Nanobody variants against the Flp pilus assembly protein TadD

The target was TadD, a TPR-repeat Flp pilus assembly protein from Cystobacterineae, or possibly one domain of it.

Target sequence: MNRLGRLGWVLGVLTLTAATGCEEKPEPAKIHRVKGSDHLSKKEWKEAAAAYELSLQADPKQDKVWEKKAYAHMQMGETDKAAESLLKLMEFKTEPAQKAELYRGLASLHMTGGQSDKAEQYFNEALKLEPKDEASLGWLAEIYSQRGGARSMAAAPVEADLQKSLDYYDQVIAINPNSANTYLNKRIVMAKYMEHEKQQKDVAELEAKENAKNATKAAEARARAEQHQARMEEFKKQFDELSQKFSAASKAAKAAQAGATPK

Starting nanobody, numbered sequentially along the chain: QGQLVESGGGLVQPGGSLRLSCADAGSGFSEHIMAWYRQAPGKERELVARIASESIPKYADFVKGRFTISRDNAKSTLYLQMNSLKPEDTAMYYCARWERRGLMAYMYWGQGTRVTVSA

Folding the sequences together gives this model.
Amino acid sequence: MNRLGRLGWVLGVLTLTAATGCEEKPEPAKIHRVKGSDHLSKKEWKEAAAAYELSLQADPKQDKVWEKKAYAHMQMGETDKAAESLLKLMEFKTEPAQKAELYRGLASLHMTGGQSDKAEQYFNEALKLEPKDEASLGWLAEIYSQRGGARSMAAAPVEADLQKSLDYYDQVIAINPNSANTYLNKRIVMAKYMEHEKQQKDVAELEAKENAKNATKAAEARARAEQHQARMEEFKKQFDELSQKFSAASKAAKAAQAGATPK
Amino acid sequence: QGQLVESGGGLVQPGGSLRLSCADAGSGFSEHIMAWYRQAPGKERELVARIASESIPKYADFVKGRFTISRDNAKSTLYLQMNSLKPEDTAMYYCARWERRGLMAYMYWGQGTRVTVSA
């Protein structure tokens, strides 16, 4: 431990260092913590994390230092080291709500790191503790939207994943009908369906052209194109409705915020 | 608002270059982690690159030095310079913003810009 940031403890003129028997102390954990926080405020992430690690080596029982170290690693994009620090922070939490918050933190960290499988696992852990948590449900919707989306003009969407995405978005909306970003994000799913139906319509139209000399095959292909057009228009209708709900939710949130602040 | 608008996509020959832009109409741009994702035919949406406020950018392994992410905080704009493009880079490219509130990060998407790499 050390000396210097806790000067009241070191005072016996131990500055004399004549006590070469290693009586020096108290400074390690606090001095390194203070150095880490100074680096952190200057956005010197690598230096902050290194200083916090030295503080934790001197005293690992500092929950806020684990959190700040995790934050520094997040800023450097070091997902695994950030996750390790948050798992240590978890050991300080006894209340289910505190644990749920950390599970969401771990999950969102893995999302930013591109590790959606781990993120899903941690969001599910958070939901075990808080089943109606809007954030966890919204992120699970995003995860399944990313897995199931239309990829290109030729690829079909993964229907099961898109349906799970819609189900999660609908749960968020049931909890909070004014979640403007949820309407915006759900609208992306409709755009994926629309793009797929347009591609299938174009394929069917090409089939009709290629089979122009076979009236039965050409008529069947044109009928499929019309079916795809109708589905595309239905998804477009849903897309437009979600756009309107986004606008309405945005206005409602502004109005509620203005009413809450006044006076 | 917080809406993200991508631009700069298009058709390009193999070996060519494109520069994607993402305008962020929201507030606090300089505080957010910004990223580019892509979704290629038959694949999940995947991270391409991300950049925290002033930290070193991180790239997916497939980038192999061909792409550069950058941000202009004064213009609230995120960029992706894409060089040495390959047919495998054909995808819809999405801008994303990560807003951190405590330990949680909240992600907001743009609508995407299409990149097609073909002869």

All structures and binding changes described here were computed predictions, and none was measured.

The first trial combined two binder changes, Ala52→Thr in CDR2 and Trp98→Asn in CDR3. Ala52 had grazed the target's Gln75, while Trp98 had rested against its Met111, Thr112 and Trp139. The pair gave a predicted gain and became the current lead. Thr52 settled against target Met76, whereas Asn98 kept only a faint contact with Thr112. Binder Arg45 also no longer sat near the like-charged target Lys192. Because the changes came together, neither could be credited alone.

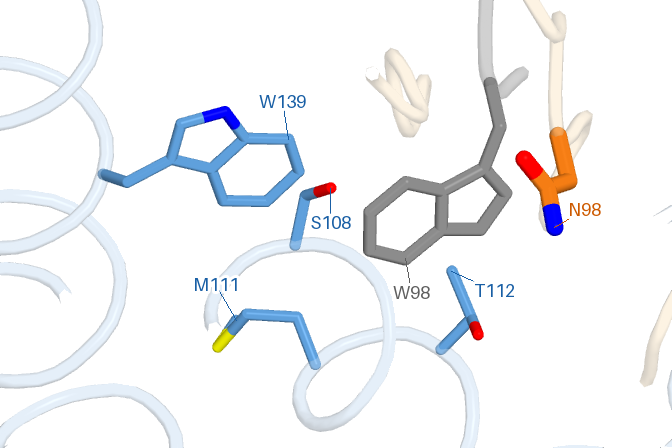
Trp98→Asn beside target Ser108, Met111, Thr112 and Trp139, with the old side chain in gray, the new one in orange and target residues in blue. Here and below, any dashes link polar atoms that lie close in one sampled model; the text counts only contacts that most of the models share.

The second trial made Ala105→Pro in CDR3. The alanine had touched target Ser108 and hydrogen-bonded to it through its own backbone. The result was a large predicted loss. The variant could not be placed reliably on the target, so its contacts were unknown. Proline lacks an amide hydrogen and restricts the backbone, which may have disrupted the bond or the loop shape supporting it.

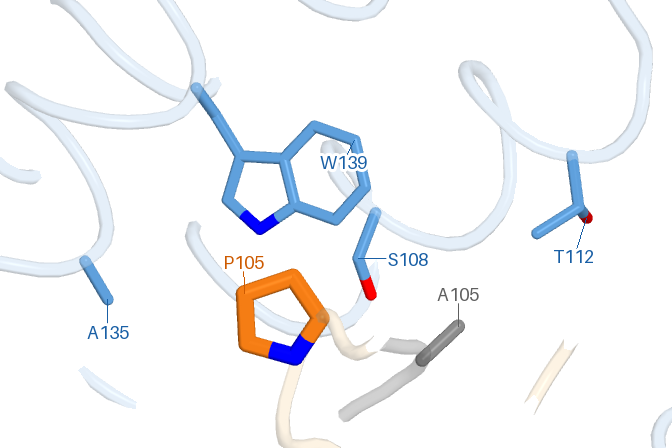
Ala105→Pro, laid onto the earlier design's pose, with target Ser108, Thr112, Ala135 and Trp139.

Next, Thr52→Asn replaced the binder threonine that lay against target Met76. This was predicted to be advantageous and was carried forward. Asn52 only brushed target Trp45 and Gln75, but binder Arg50 and Lys58 gained hydrogen bonds to the target backbone at Gln75 and Gly77, respectively. The benefit may have come from better seating of the surrounding CDR2 residues.

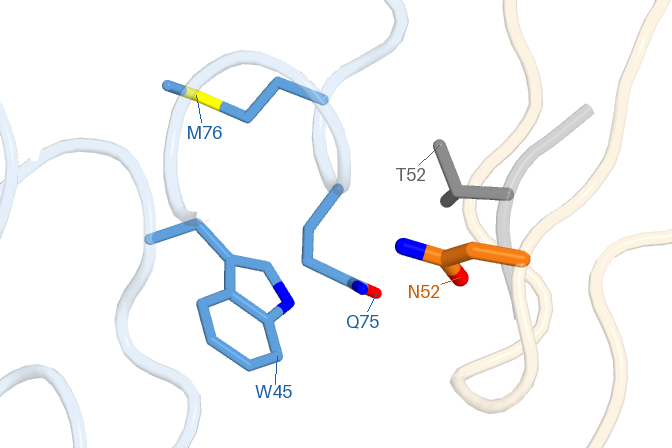
Thr52→Asn with target Trp45, Gln75 and Met76.

Ser53→Leu changed the neighboring binder residue, which had lightly touched target Lys43. It brought a predicted loss against the current lead. Leu53 made only glancing contact with target Gln75, and binder Arg50, Glu54 and Lys58 lost their hydrogen bonds to target Gln75, Trp45 and Gly77. The leucine probably unsettled the loop without burying enough of its nonpolar surface to compensate.

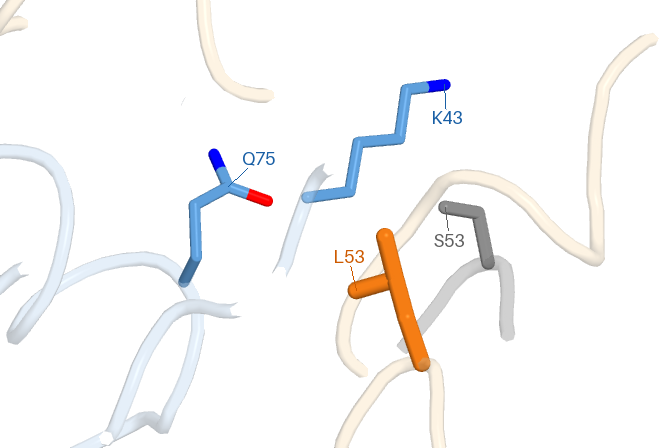
Ser53→Leu with target Lys43 and Gln75.

In CDR3, Arg100→Ile replaced an arginine that had leaned on target Met74. A predicted gain made this variant the current lead. Ile100 contacted target Tyr71, Met74 and Gln75, suggesting that this largely nonpolar helical patch suited a compact hydrophobic side chain better than a long, charged one. Binder Arg50 traded its bond to the Gln75 backbone for bonds to the backbone of target Gly77 and Thr112. Binder Asn98 drew closer to Thr112, while Glu54 and Lys58 lost their hydrogen bonds.

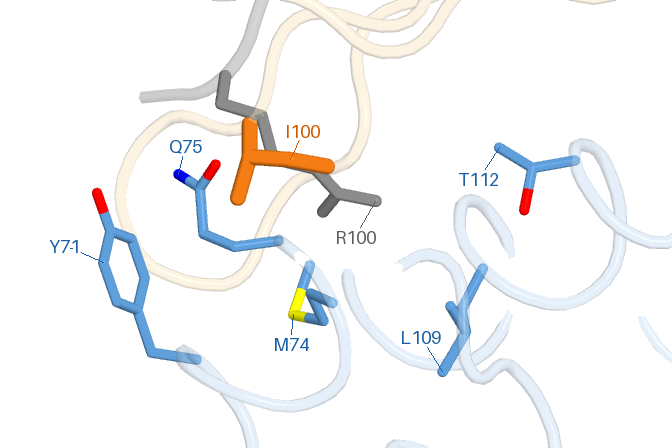
Arg100→Ile with target Tyr71, Met74, Gln75, Leu109 and Thr112.

Met107→Ser shortened a CDR3 side chain that had spanned target Met111, Thr112 and Trp139. The change was predicted to be damaging and was dropped. Ser107 scarcely reached Thr112 and Trp139, and binder Arg50 lost its bond to Thr112. A small polar residue likely left too much of this hydrophobic surface uncovered.

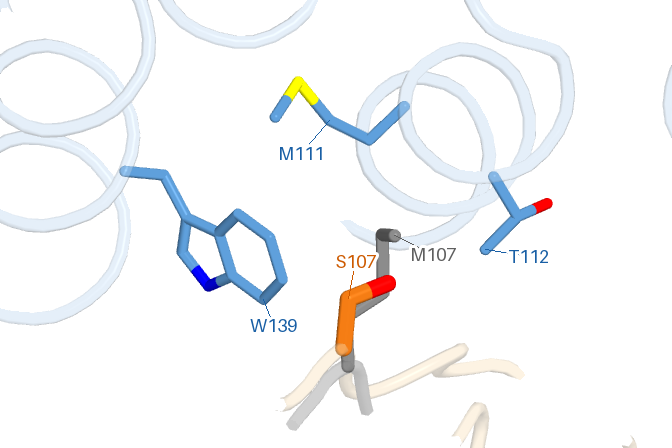
Met107→Ser with target Met111, Thr112 and Trp139.

Met107→Val put a branched side chain in place of the same methionine, facing the same patch. It was predicted to be tolerated, with no clear difference, and the current lead stayed. Val107 lay against target Thr112 and Trp139 but not Met111. Nonpolar contact with the first two was apparently enough.

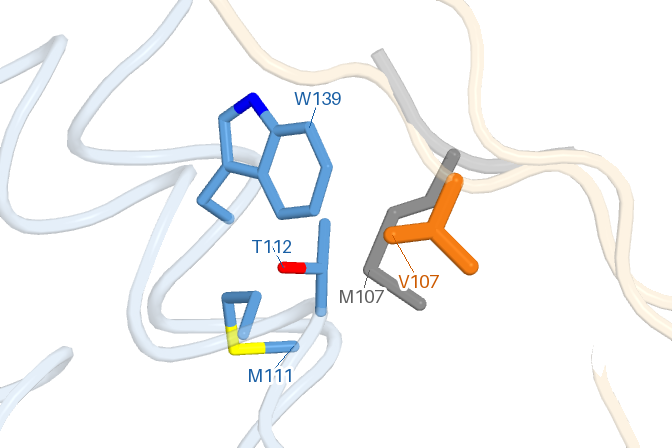
Met107→Val with target Met111, Thr112 and Trp139.

Ala105→Pro was then made in the current lead, which now carried Asn52 and Ile100. The alanine still touched target Ser108 and formed its backbone hydrogen bond there. A predicted loss followed. Pro105 fitted against target Ser108, Leu109 and Thr112, but without that bond. The salt bridge from binder Glu44 to target Arg147 also disappeared, as did the bonds from Arg50 to the target backbone. Wider contact seemingly could not offset proline's effect on the main chain.

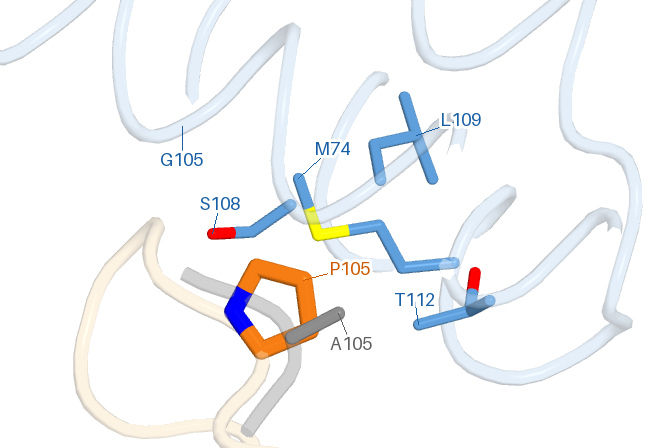
Ala105→Pro with target Met74, Gly105, Ser108, Leu109 and Thr112.

Ser53→Lys placed a positive charge in CDR2, where the serine now just skimmed target Trp45. Predicted binding was essentially unchanged, and serine was retained. Lys53 found no lasting partner on the target, and binder Arg50 lost its bond to target Thr112. The flexible lysine may simply have stayed in solvent, which a leucine would do less comfortably.

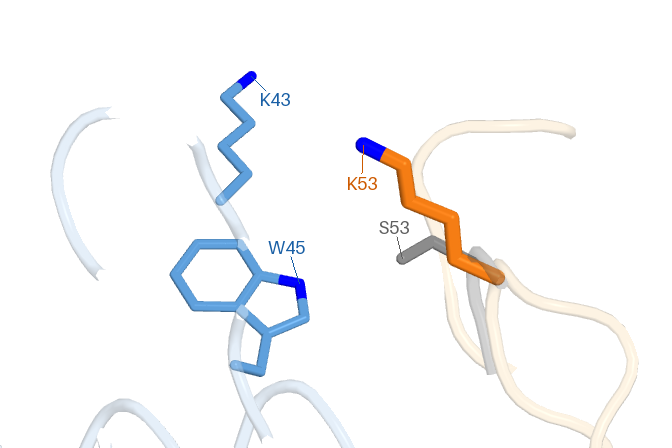
Ser53→Lys with target Lys43 and Trp45.

Ala105→Leu enlarged the binder residue that touched and hydrogen-bonded to target Ser108. The prediction was neutral, so alanine stayed. Leu105 preserved the backbone bond and also reached target Met74, Leu109 and Thr112. Binder Glu54 gained contacts with target Lys43 and Trp45, but binder Ile33 left target Gln75 and Arg50 lost its bond to Gly77. These shifts may have cancelled out. Set beside proline, the result suggested that the backbone mattered more here than side-chain size.

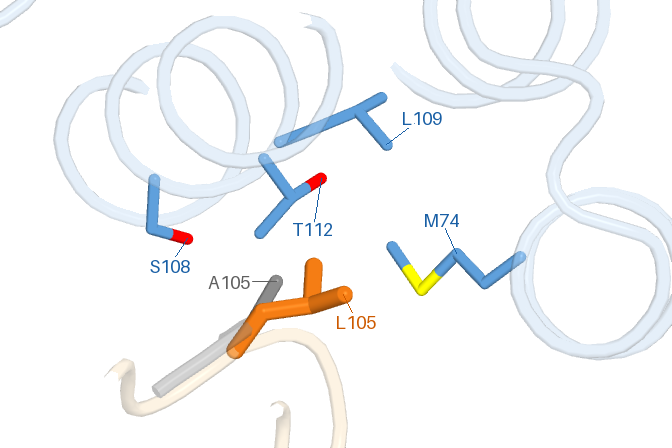
Ala105→Leu with target Met74, Ser108, Leu109 and Thr112.

Arg50→Tyr exchanged a CDR2 arginine that had hydrogen-bonded to target Thr79 and to the backbone of Gly77 and Thr112. Neither a gain nor a loss was predicted, and the current lead stood. Tyr50 kept only the contact and hydrogen bond with Gly77, which implied that the arginine's charge and its other bonds added little.

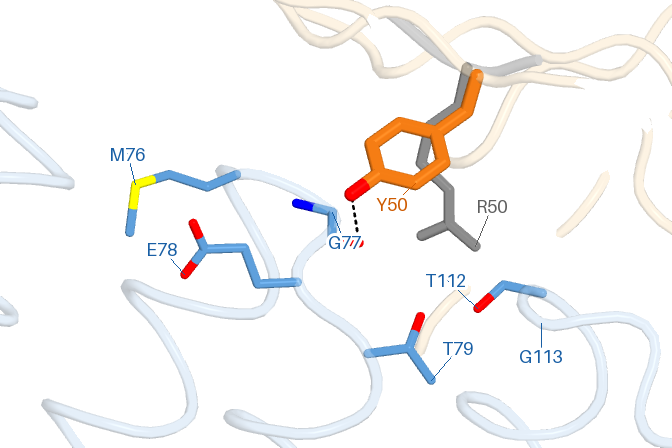
Arg50→Tyr with target Met76, Gly77, Glu78, Thr79, Thr112 and Gly113.

Met107→Glu substituted an acid for the binder methionine lying across target Met111, Thr112 and Trp139. The predicted loss was large. Glu107 retained contact with Thr112 alone. Besides giving up the tryptophan contact, it probably paid for drawing a charge out of water with no opposite charge in the patch to meet it.

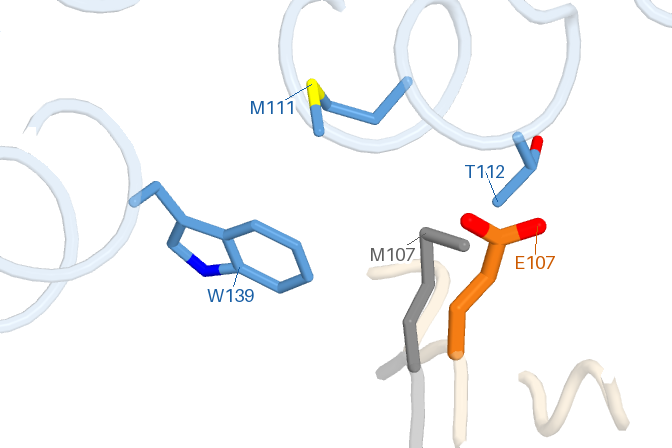
Met107→Glu with target Met111, Thr112 and Trp139.

Met107→Trp offered an aromatic ring to the same target residues that the methionine had covered. It was predicted to be damaging, and methionine remained. Trp107 touched target Thr112 and Trp139, but binder Glu44 lost its salt bridge, and binder Arg50 and Asn98 lost their hold on Thr112. Since valine had reached the same residues at no predicted cost, the bulky ring likely disturbed the fit elsewhere.

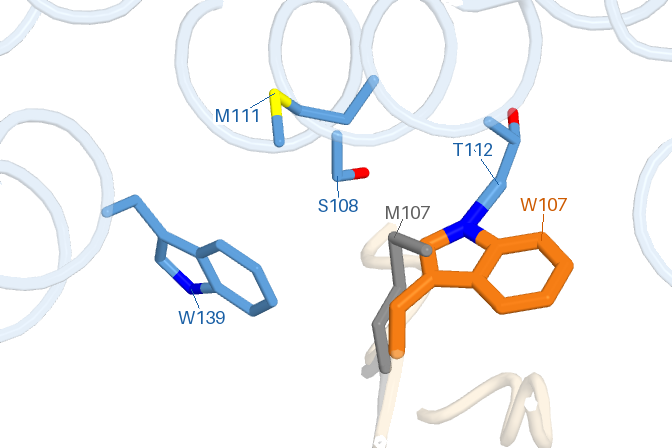
Met107→Trp with target Ser108, Met111, Thr112 and Trp139.

Asn98→Ile replaced the CDR3 asparagine resting on target Thr112. It yielded a predicted gain and was kept. Ile98 touched the same residue, while binder Arg50 lost its bond to it, so the contacts alone did not explain the result. Isoleucine may have suited the threonine's methyl group better than a polar amide did.

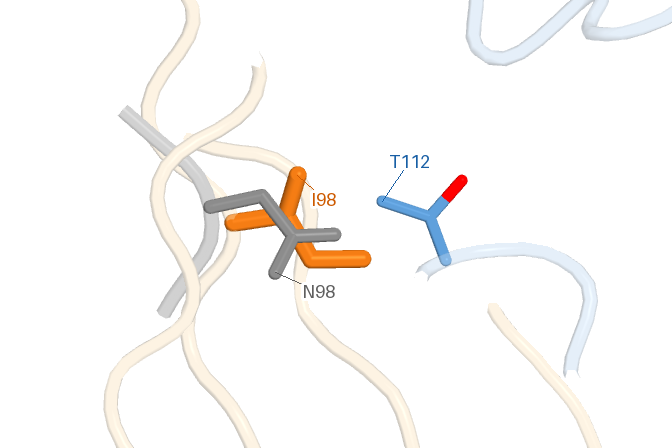
Asn98→Ile with target Thr112.

The best design overall differed from the start by Ala52→Asn, Trp98→Ile and Arg100→Ile. It showed a large predicted gain over the start, with a confidently modelled interface.

Its sequence: QGQLVESGGGLVQPGGSLRLSCADAGSGFSEHIMAWYRQAPGKERELVARINSESIPKYADFVKGRFTISRDNAKSTLYLQMNSLKPEDTAMYYCARIEIRGLMAYMYWGQGTRVTVSA

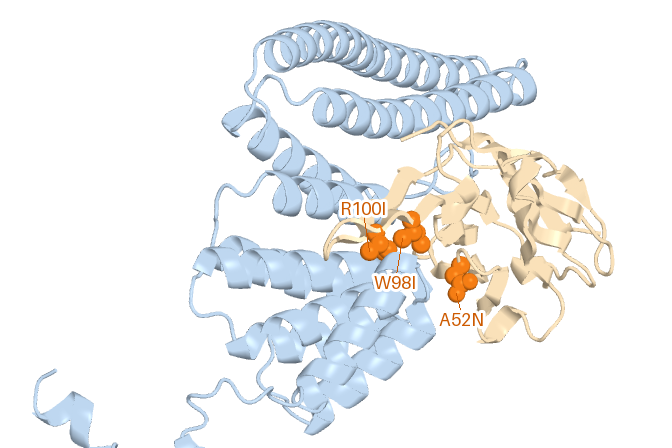
The whole final complex, with the target in pale blue, the binder in pale orange and the side chains that differ from the start as orange spheres.

The predictions favored a binder whose CDR3 laid medium-sized hydrophobic side chains on the target's helices: Ile98 on Thr112, Ile100 on Tyr71, Met74 and Gln75, and methionine or valine at 107 on Thr112 and Trp139. Binder position 105 accepted alanine or leucine, both of which kept the backbone bond to target Ser108. In CDR2, the predictions preferred Asn52, which in the best design bonded to the backbone of target Met76, and allowed arginine or tyrosine at 50 and serine or lysine at 53. Framework residues Tyr37, Gln39 and Glu44 also engaged target Thr112, Gln146 and Arg147, but were never varied. The binder residues to avoid, as predicted, were proline at 105, leucine at 53, and serine, tryptophan or especially glutamate at 107.